# Mutating a helical minibinder against an Mrr-like N-terminal domain

The target was a bacterial protein annotated as containing the N-terminal domain of an Mrr-like restriction system protein. Its binding site combined helices and loops, with aromatic side chains set among charged ones. The binder was a 75-residue minibinder that presented two helices to this surface.

Target sequence: MKNFEQRGNQIRKHAKELVLDYMRSQNECSPNGVGVKQAIIFRECGFDFGDYPTAKSDNQQYWVNALIRELEAEGKVVRLKERGPWRLT

Starting binder sequence: SEEERRKALLEELSTLLDILDSLKEYLKMAKEKRRANAAAGRTEEAARDQAMIESLKEMIRRTKRKIARVQRALQ

A model of the two together, with the target as the first chain:
């Protein structure tokens, strides 16, 4: 079965798991940690802009911001203050 | 309704502020990277970093203008 929508949903799920795997590897993201800023998380996961220097749009930032907000809604990450760093729940 | 419109504007503002903060962090990283590449004599890499710095400055300017428009709509 070649359901492109289902395949896209799996890609989103894998992107979320990559973010969580990165955060689990970071002492700062532990429940008592100071957290890591989302720009750093996205850069380290390869989700910020793709290849230098061709990035001329902030459109990808909407996609990655939504991804971490979905993880927050799922109860898996928490933001320490408004627009502050993130850590694992 | 006015309540729904205001809620949508506040959500948009929150998203734009998140994006602005990320763009500022990326700009800081790009400047640090350019300095390191220039100091090491990696001229082509430093030029690519400078191009990214200029792109980030433009993205930041655009995002700030969007924020100002949303803030005005919330007055």
């Amino acid at each position: 079965m070649k359901n492109f929508e289902q395949r896209g949903n799996q890609i989103r799920k894998h992107a979320k798991e990559l973010v969580l795997d990165y955060m689990r590897s970071q002492n700062e993201c532990s429940p008592n940690g100071v957290g890591v800023k989302q720009a750093i998380i996205f850069r380290e996961c390869g989700f910020d802009f793709g290849d230098y220097p061709t990035a001329k749009s902030d459109n990808q930032q909407y996609w990655v911001n939504a991804l971490i907000r979905e993880l927050e809604a799922e109860g898996k990450v928490v933001r320490l203050k408004e627009r502050g760093p993130w850590r694992l729940t | 309704s006015e309540e729904e419109r205001r809620k949508a504007l506040l959500e948009e503002l929150s998203t734009l502020l998140d994006i602005l903060d990320s763009l500022k962090e990326y700009l800081k990283m790009a400047k640090e990277k350019r300095r390191a590449n220039a100091a090491a004599g990696r001229t082509e890499e430093a030029a690519r970093d400078q191009a990214m710095i200029e792109s980030l400055k433009e993205m930041i300017r655009r995002t700030k203008r969007k924020i100002a428009r949303v803030q005005r709509a919330l007055q």

Every structure and effect described here came from a computational prediction, and none was measured.

In the starting model, the binder's first helix formed salt bridges from Asp18 to target Arg69 and Arg79, from Asp21 to Arg83, and from Glu25 to Lys37. Its second helix lay along the target loop around Ala55 and Asp58. Each trial mutated the best design so far, initially this one, and was compared with it.

## Trial 1: p.Ile19Asp/p.Met52Tyr/p.Ser55Phe/p.Met59Trp

These mutations were predicted to be very harmful, and the variant could not be placed reliably. Binder Ile19 had rested against target Gln61 and Tyr62, while the other three residues had lined the loop from Phe49 to Asp58. Burying a charge or crowding the loop with rings could explain the result.

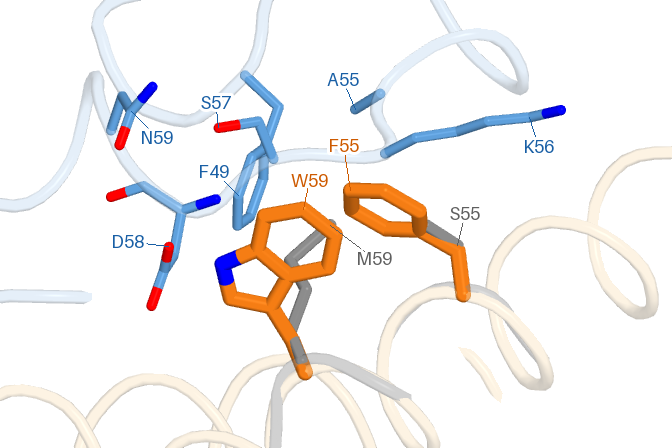
Binder p.Met59Trp/p.Ser55Phe, overlaid on the earlier pose near target Phe49, Ala55 and Asp58, with old side chains gray, new ones orange and target residues blue. These views use one predicted model apiece and draw its polar contacts as dashes; the text counts only contacts that most of the models share.

## Trial 2: p.Leu16Phe/p.Leu17Arg/p.Asp18Phe/p.Tyr26Asp

This set was also predicted to be severely harmful, leaving no dependable pose. It removed the carboxylate of binder Asp18 and put an arginine where Leu17 had touched target Arg83. Binder Tyr26, which had hydrogen-bonded to the target's Ala39 backbone and contacted Arg43, Asp48 and Phe49, became a short acid. Like charges may have clashed at either place.

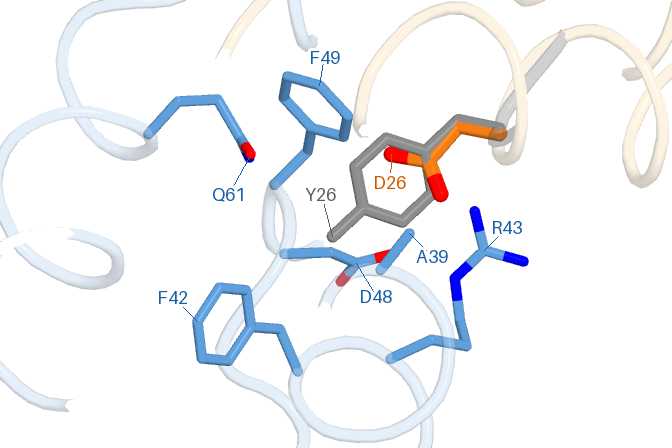
Binder p.Tyr26Asp, overlaid on the earlier pose near target Ala39, Asp48 and Phe49.

## Trial 3: p.Ile19Leu/p.Asp21Ser/p.Leu23Val/p.Tyr26Gly

The combination was predicted to be highly harmful, and its placement was uncertain. Binder Leu23 and Tyr26, both neighbors of target Phe49, shrank, and Asp21 lost the charge that had paired with target Arg83. Glycine may also have weakened the helix, but no cause was isolated.

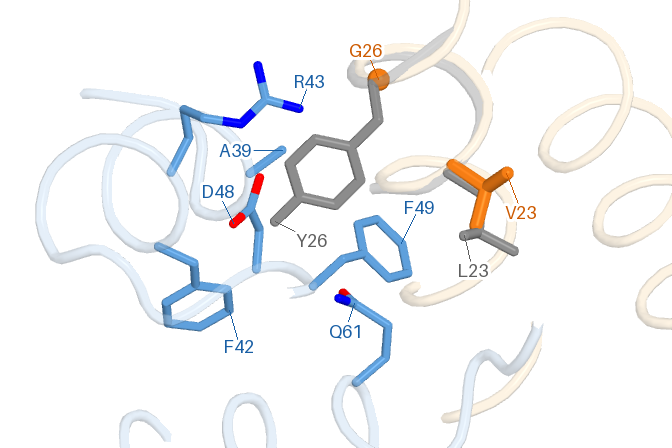
Binder p.Tyr26Gly/p.Leu23Val, overlaid on the earlier pose near target Ala39, Phe49 and Gln61.

## Trial 4: p.Ser22Asn

This mutation was predicted to be helpful and was carried forward. Binder Ser22 had hydrogen-bonded to target Gln38. Asparagine kept that bond, added one to Gln61 and nestled against Gln38 and Ala39. Its longer amide, both a donor and an acceptor, probably suited the gap between the glutamines. Elsewhere, binder Lys33 and Lys66 gained salt bridges to target Asp51 and Asp58, respectively.

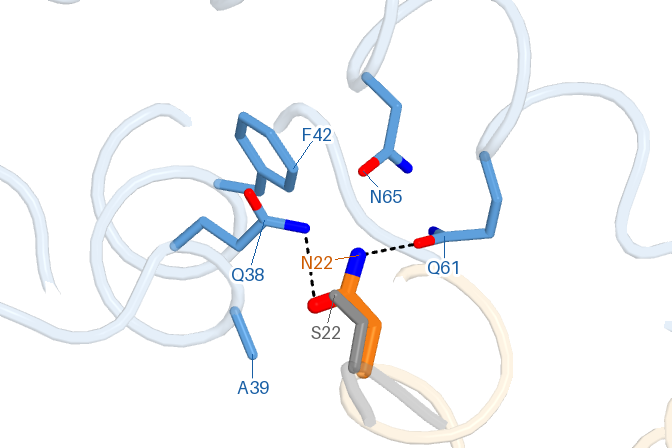
Binder p.Ser22Asn beside target Gln38, Ala39 and Gln61.

## Trial 5: p.Tyr26Arg

Arginine here was predicted to be very harmful. Of the tyrosine's target partners it retained only Asp48, without forming a salt bridge. Binder Asp21, Asn22 and Leu23 also lost interactions with target Arg83, Gln38 and Phe49, respectively. A flexible, charged side chain seemed a poor substitute for the ring in this partly hydrophobic patch.

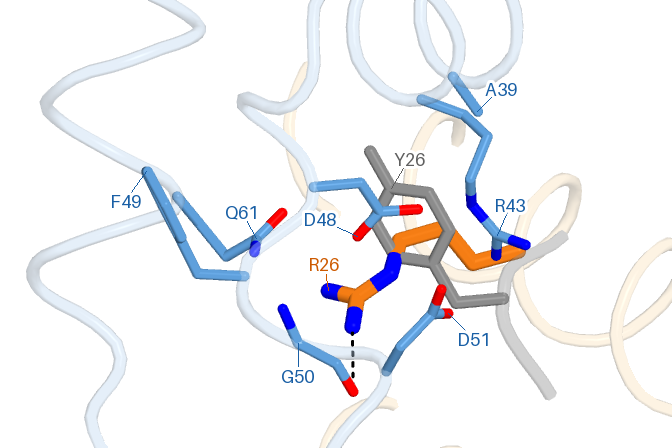
Binder p.Tyr26Arg near target Ala39, Arg43, Asp48 and Phe49.

## Trial 6: p.Ile19Ala

The smaller residue was predicted to be strongly harmful. Alanine still touched target Tyr62 but no longer reached Gln61, and binder Tyr26 lost its hold on target Arg43 and the Ala39 backbone. The bulk of isoleucine may have helped seat the whole helix.

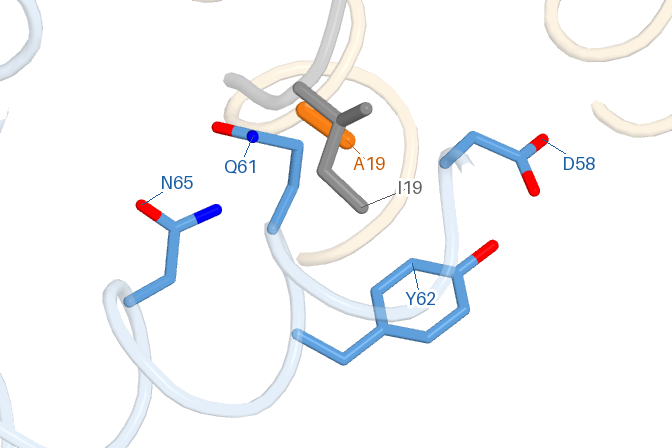
Binder p.Ile19Ala beside target Gln61 and Tyr62.

## Trial 7: p.Asp18Glu

Although conservative, this mutation was predicted to be harmful. Glutamate preserved the salt bridges to target Arg69 and Arg79 and also touched Arg83. However, binder Tyr26 and Arg62 lost hydrogen bonds to the target backbone, and Lys33 parted from target Asp51. The extra methylene perhaps shifted the binder slightly.

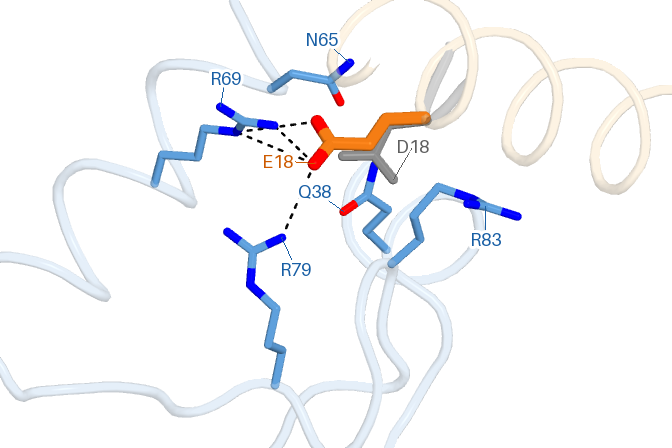
Binder p.Asp18Glu among target Arg69, Arg79 and Arg83.

## Trial 8: p.Asp18Glu/p.Asn22Asp/p.Met29Glu/p.Arg48Gln

Together these were predicted to be very harmful. Binder Glu18 kept the arginine pairings and bonded to target Asn65, while Glu29 gained a salt bridge to target Arg43. Binder Asp22, lacking an amide donor, lost the bond to target Gln61, and Gln48 only grazed target Pro53. The new polar contacts apparently did not offset the losses.

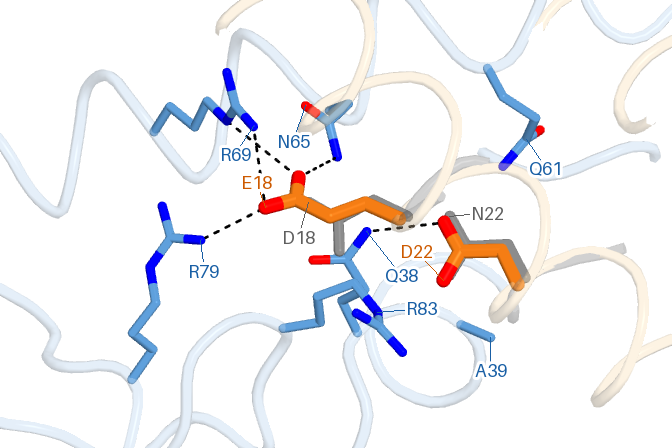
Binder p.Asp18Glu/p.Asn22Asp near target Gln38, Gln61, Asn65 and Arg69.

## Trial 9: p.Met59Glu

An acid at this position was predicted to be harmful. Binder Met59 had lain against target Phe49 and the stretch from Lys56 to Asp58. Glutamate gave up that packing and sat close to Asp58, which probably repelled it. Binder Asn22 and Tyr26 also lost hydrogen bonds.

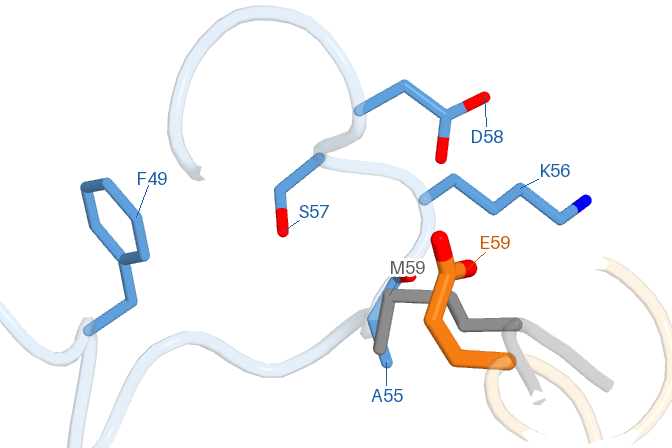
Binder p.Met59Glu beside target Phe49, Lys56 and Asp58.

## Trial 10: p.Tyr26His

Histidine was predicted to be very harmful. It still touched target Ala39, Asp48 and Phe49, but lost the backbone hydrogen bond and the Arg43 contact. Binder Asn22 also lost its bond to target Gln38. In this setting, the smaller ring probably lacked the reach of tyrosine.

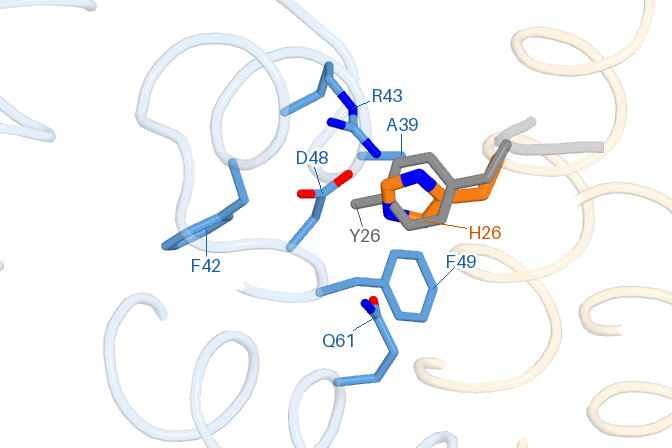
Binder p.Tyr26His near target Ala39, Arg43 and Phe49.

## Trial 11: p.Leu17Asn/p.Leu23Phe/p.Glu25Lys/p.Arg48Val

These mutations were predicted to be severely harmful, and no trustworthy pose emerged. Binder Leu17, Leu23 and Arg48 had touched target Arg83, Phe49 and Pro53, respectively. Reversing the charge of binder Glu25, the partner of target Lys37, was a plausible but unproven cause.

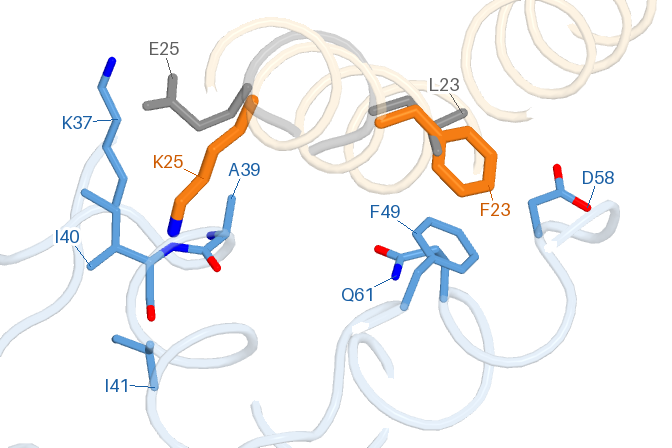
Binder p.Leu23Phe/p.Glu25Lys, overlaid on the earlier pose near target Lys37 and Phe49.

## Trial 12: p.Asp18Gln

This single mutation was predicted to be very harmful, leaving the binder's position unresolved. Neutral glutamine could not reproduce the salt bridges to target Arg69 and Arg79. Because the similarly sized glutamate had cost less, charge appeared to matter more than length.

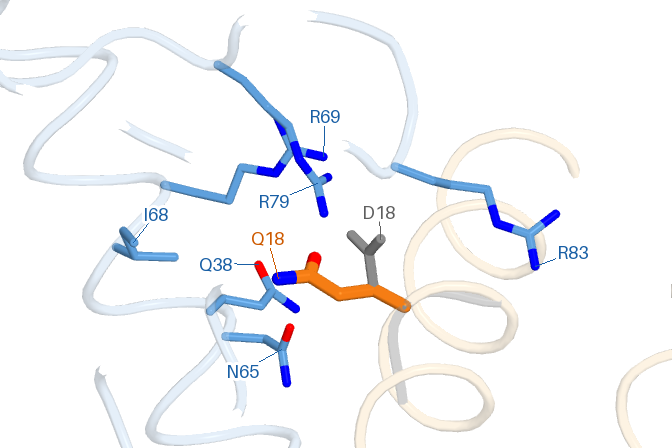
Binder p.Asp18Gln, overlaid on the earlier pose near target Arg69 and Arg79.

## Trial 13: p.Leu17Trp/p.Tyr26His/p.Met52Tyr/p.Ser55Ala

This set was predicted to be harmless, but offered no clear gain and was not kept. Binder His26 now hydrogen-bonded to target Arg43 and Asp48, and Trp17 maintained contact with target Arg83. Binder Tyr52 extended the methionine's contact with target Tyr52 to Gly50 and Ala55, while binder Ala55 lost the serine's backbone bond. Since histidine alone had been costly, its partners presumably compensated.

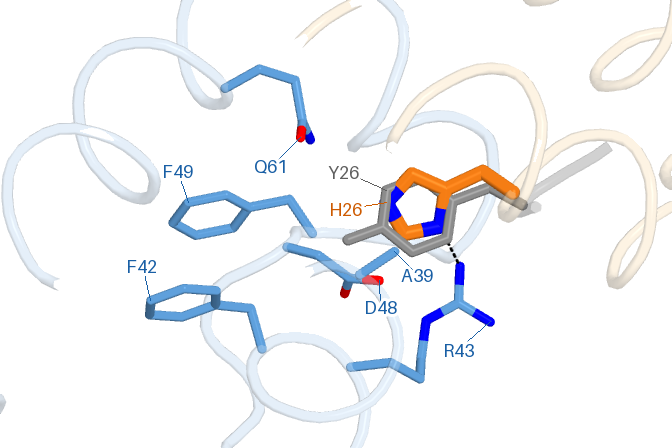
Binder p.Tyr26His near target Arg43 and Asp48.

## Trial 14: p.Tyr26Leu/p.Lys33Arg/p.Arg48Ile/p.Met52Phe

With little net change, the combination was predicted to be harmless and was not adopted. Binder Leu26 touched target Ala39 and Phe49 without the hydrogen bond, while Arg33 and Ile48 only brushed the loop. Binder Phe52 spread across target Phe49, Tyr52, Pro53 and Ala55. An aromatic residue at 52 thus accompanied both tolerated replacements of Tyr26, though it was never tested alone.

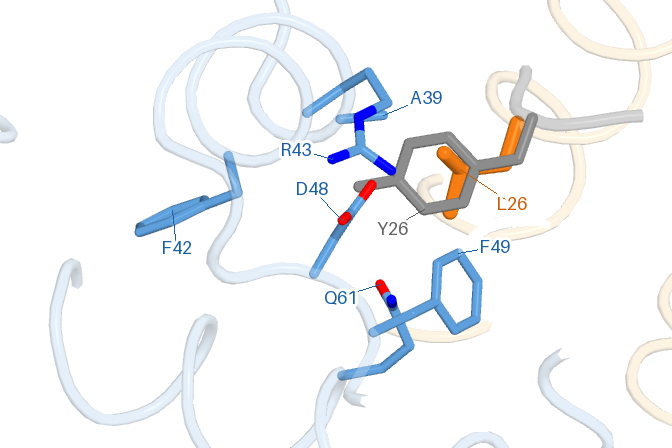
Binder p.Tyr26Leu near target Ala39 and Phe49.

## Trial 15: p.Asn22Tyr/p.Glu25Ala/p.Met52Phe/p.Leu56Met

Here the mutations were predicted to be highly harmful, with no reliable placement. Tyrosine may have been too large for binder position 22, between target Gln38 and Gln61, and Ala25 could not pair with target Lys37. The effects of the loop-facing mutations at 52 and 56 could not be separated from these.

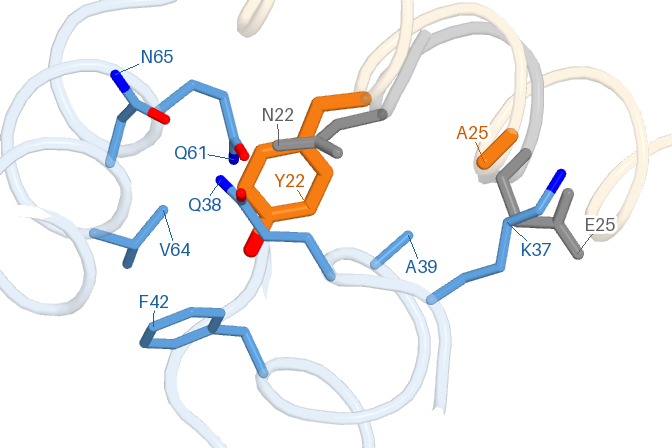
Binder p.Asn22Tyr/p.Glu25Ala, overlaid on the earlier pose near target Lys37, Gln38 and Gln61.

## Trial 16: p.Lys7Ala/p.Glu11Arg/p.Leu23Phe/p.Ala73Gln

This combination was predicted to be helpful and was kept. Binder Phe23 lay against target Asp58 and Gln61, whereas leucine had touched Phe49. The other mutated positions made no stable target contact before or after. That made phenylalanine a plausible contributor, although it was not isolated and had also appeared in trial 11. Binder Lys33, Met59 and Thr63 each lost an interaction, so the contacts did not fully explain the gain.

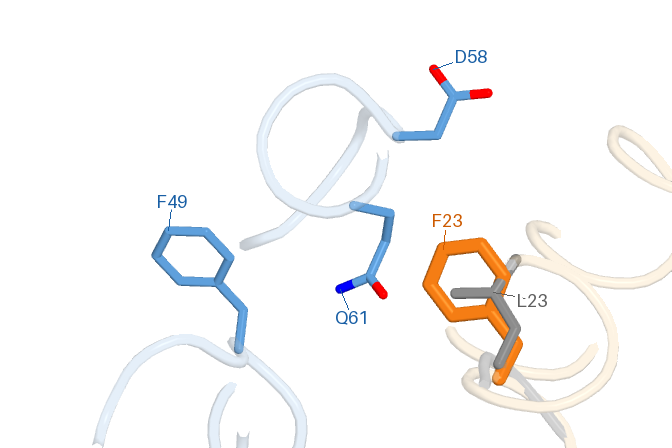
Binder p.Leu23Phe near target Phe49, Asp58 and Gln61.

## The resulting design and the target's preferences

The best design overall carried p.Lys7Ala/p.Glu11Arg/p.Ser22Asn/p.Leu23Phe/p.Ala73Gln. It was predicted to be a large improvement on the start, with a confidently modelled interface.

Final binder sequence: SEEERRAALLRELSTLLDILDNFKEYLKMAKEKRRANAAAGRTEEAARDQAMIESLKEMIRRTKRKIARVQRQLQ

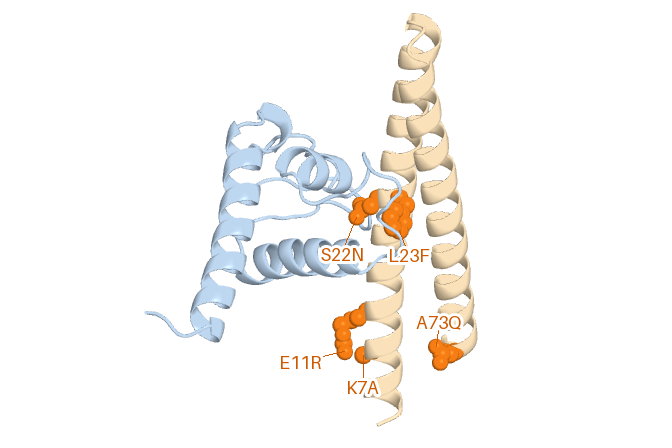
The final complex, with the target pale blue, the binder pale orange and side chains that differ from the start as orange spheres.

The predictions favored an interface carried mainly by the binder's first helix. They preferred a short acid at 18 facing target Arg69 and Arg79, a bulky hydrophobic residue at 19 against Gln61 and Tyr62, and asparagine at 22 linking Gln38 and Gln61. Tyrosine was the safest choice at 26, reaching the target's Ala39 backbone, while histidine and leucine were tolerated only with other mutations. Phenylalanine at 23 and acids at 21 and 25, facing target Arg83 and Lys37, belonged to the best design but were not tested singly.

On the second helix, the predictions favored methionine over an acid at 59, beside target Asp58, which also paired with binder Lys66. The changes they argued against were neutralizing or lengthening Asp18, shrinking Ile19, replacing Tyr26 alone with arginine or histidine, and bringing negative charge near the target's Asp58.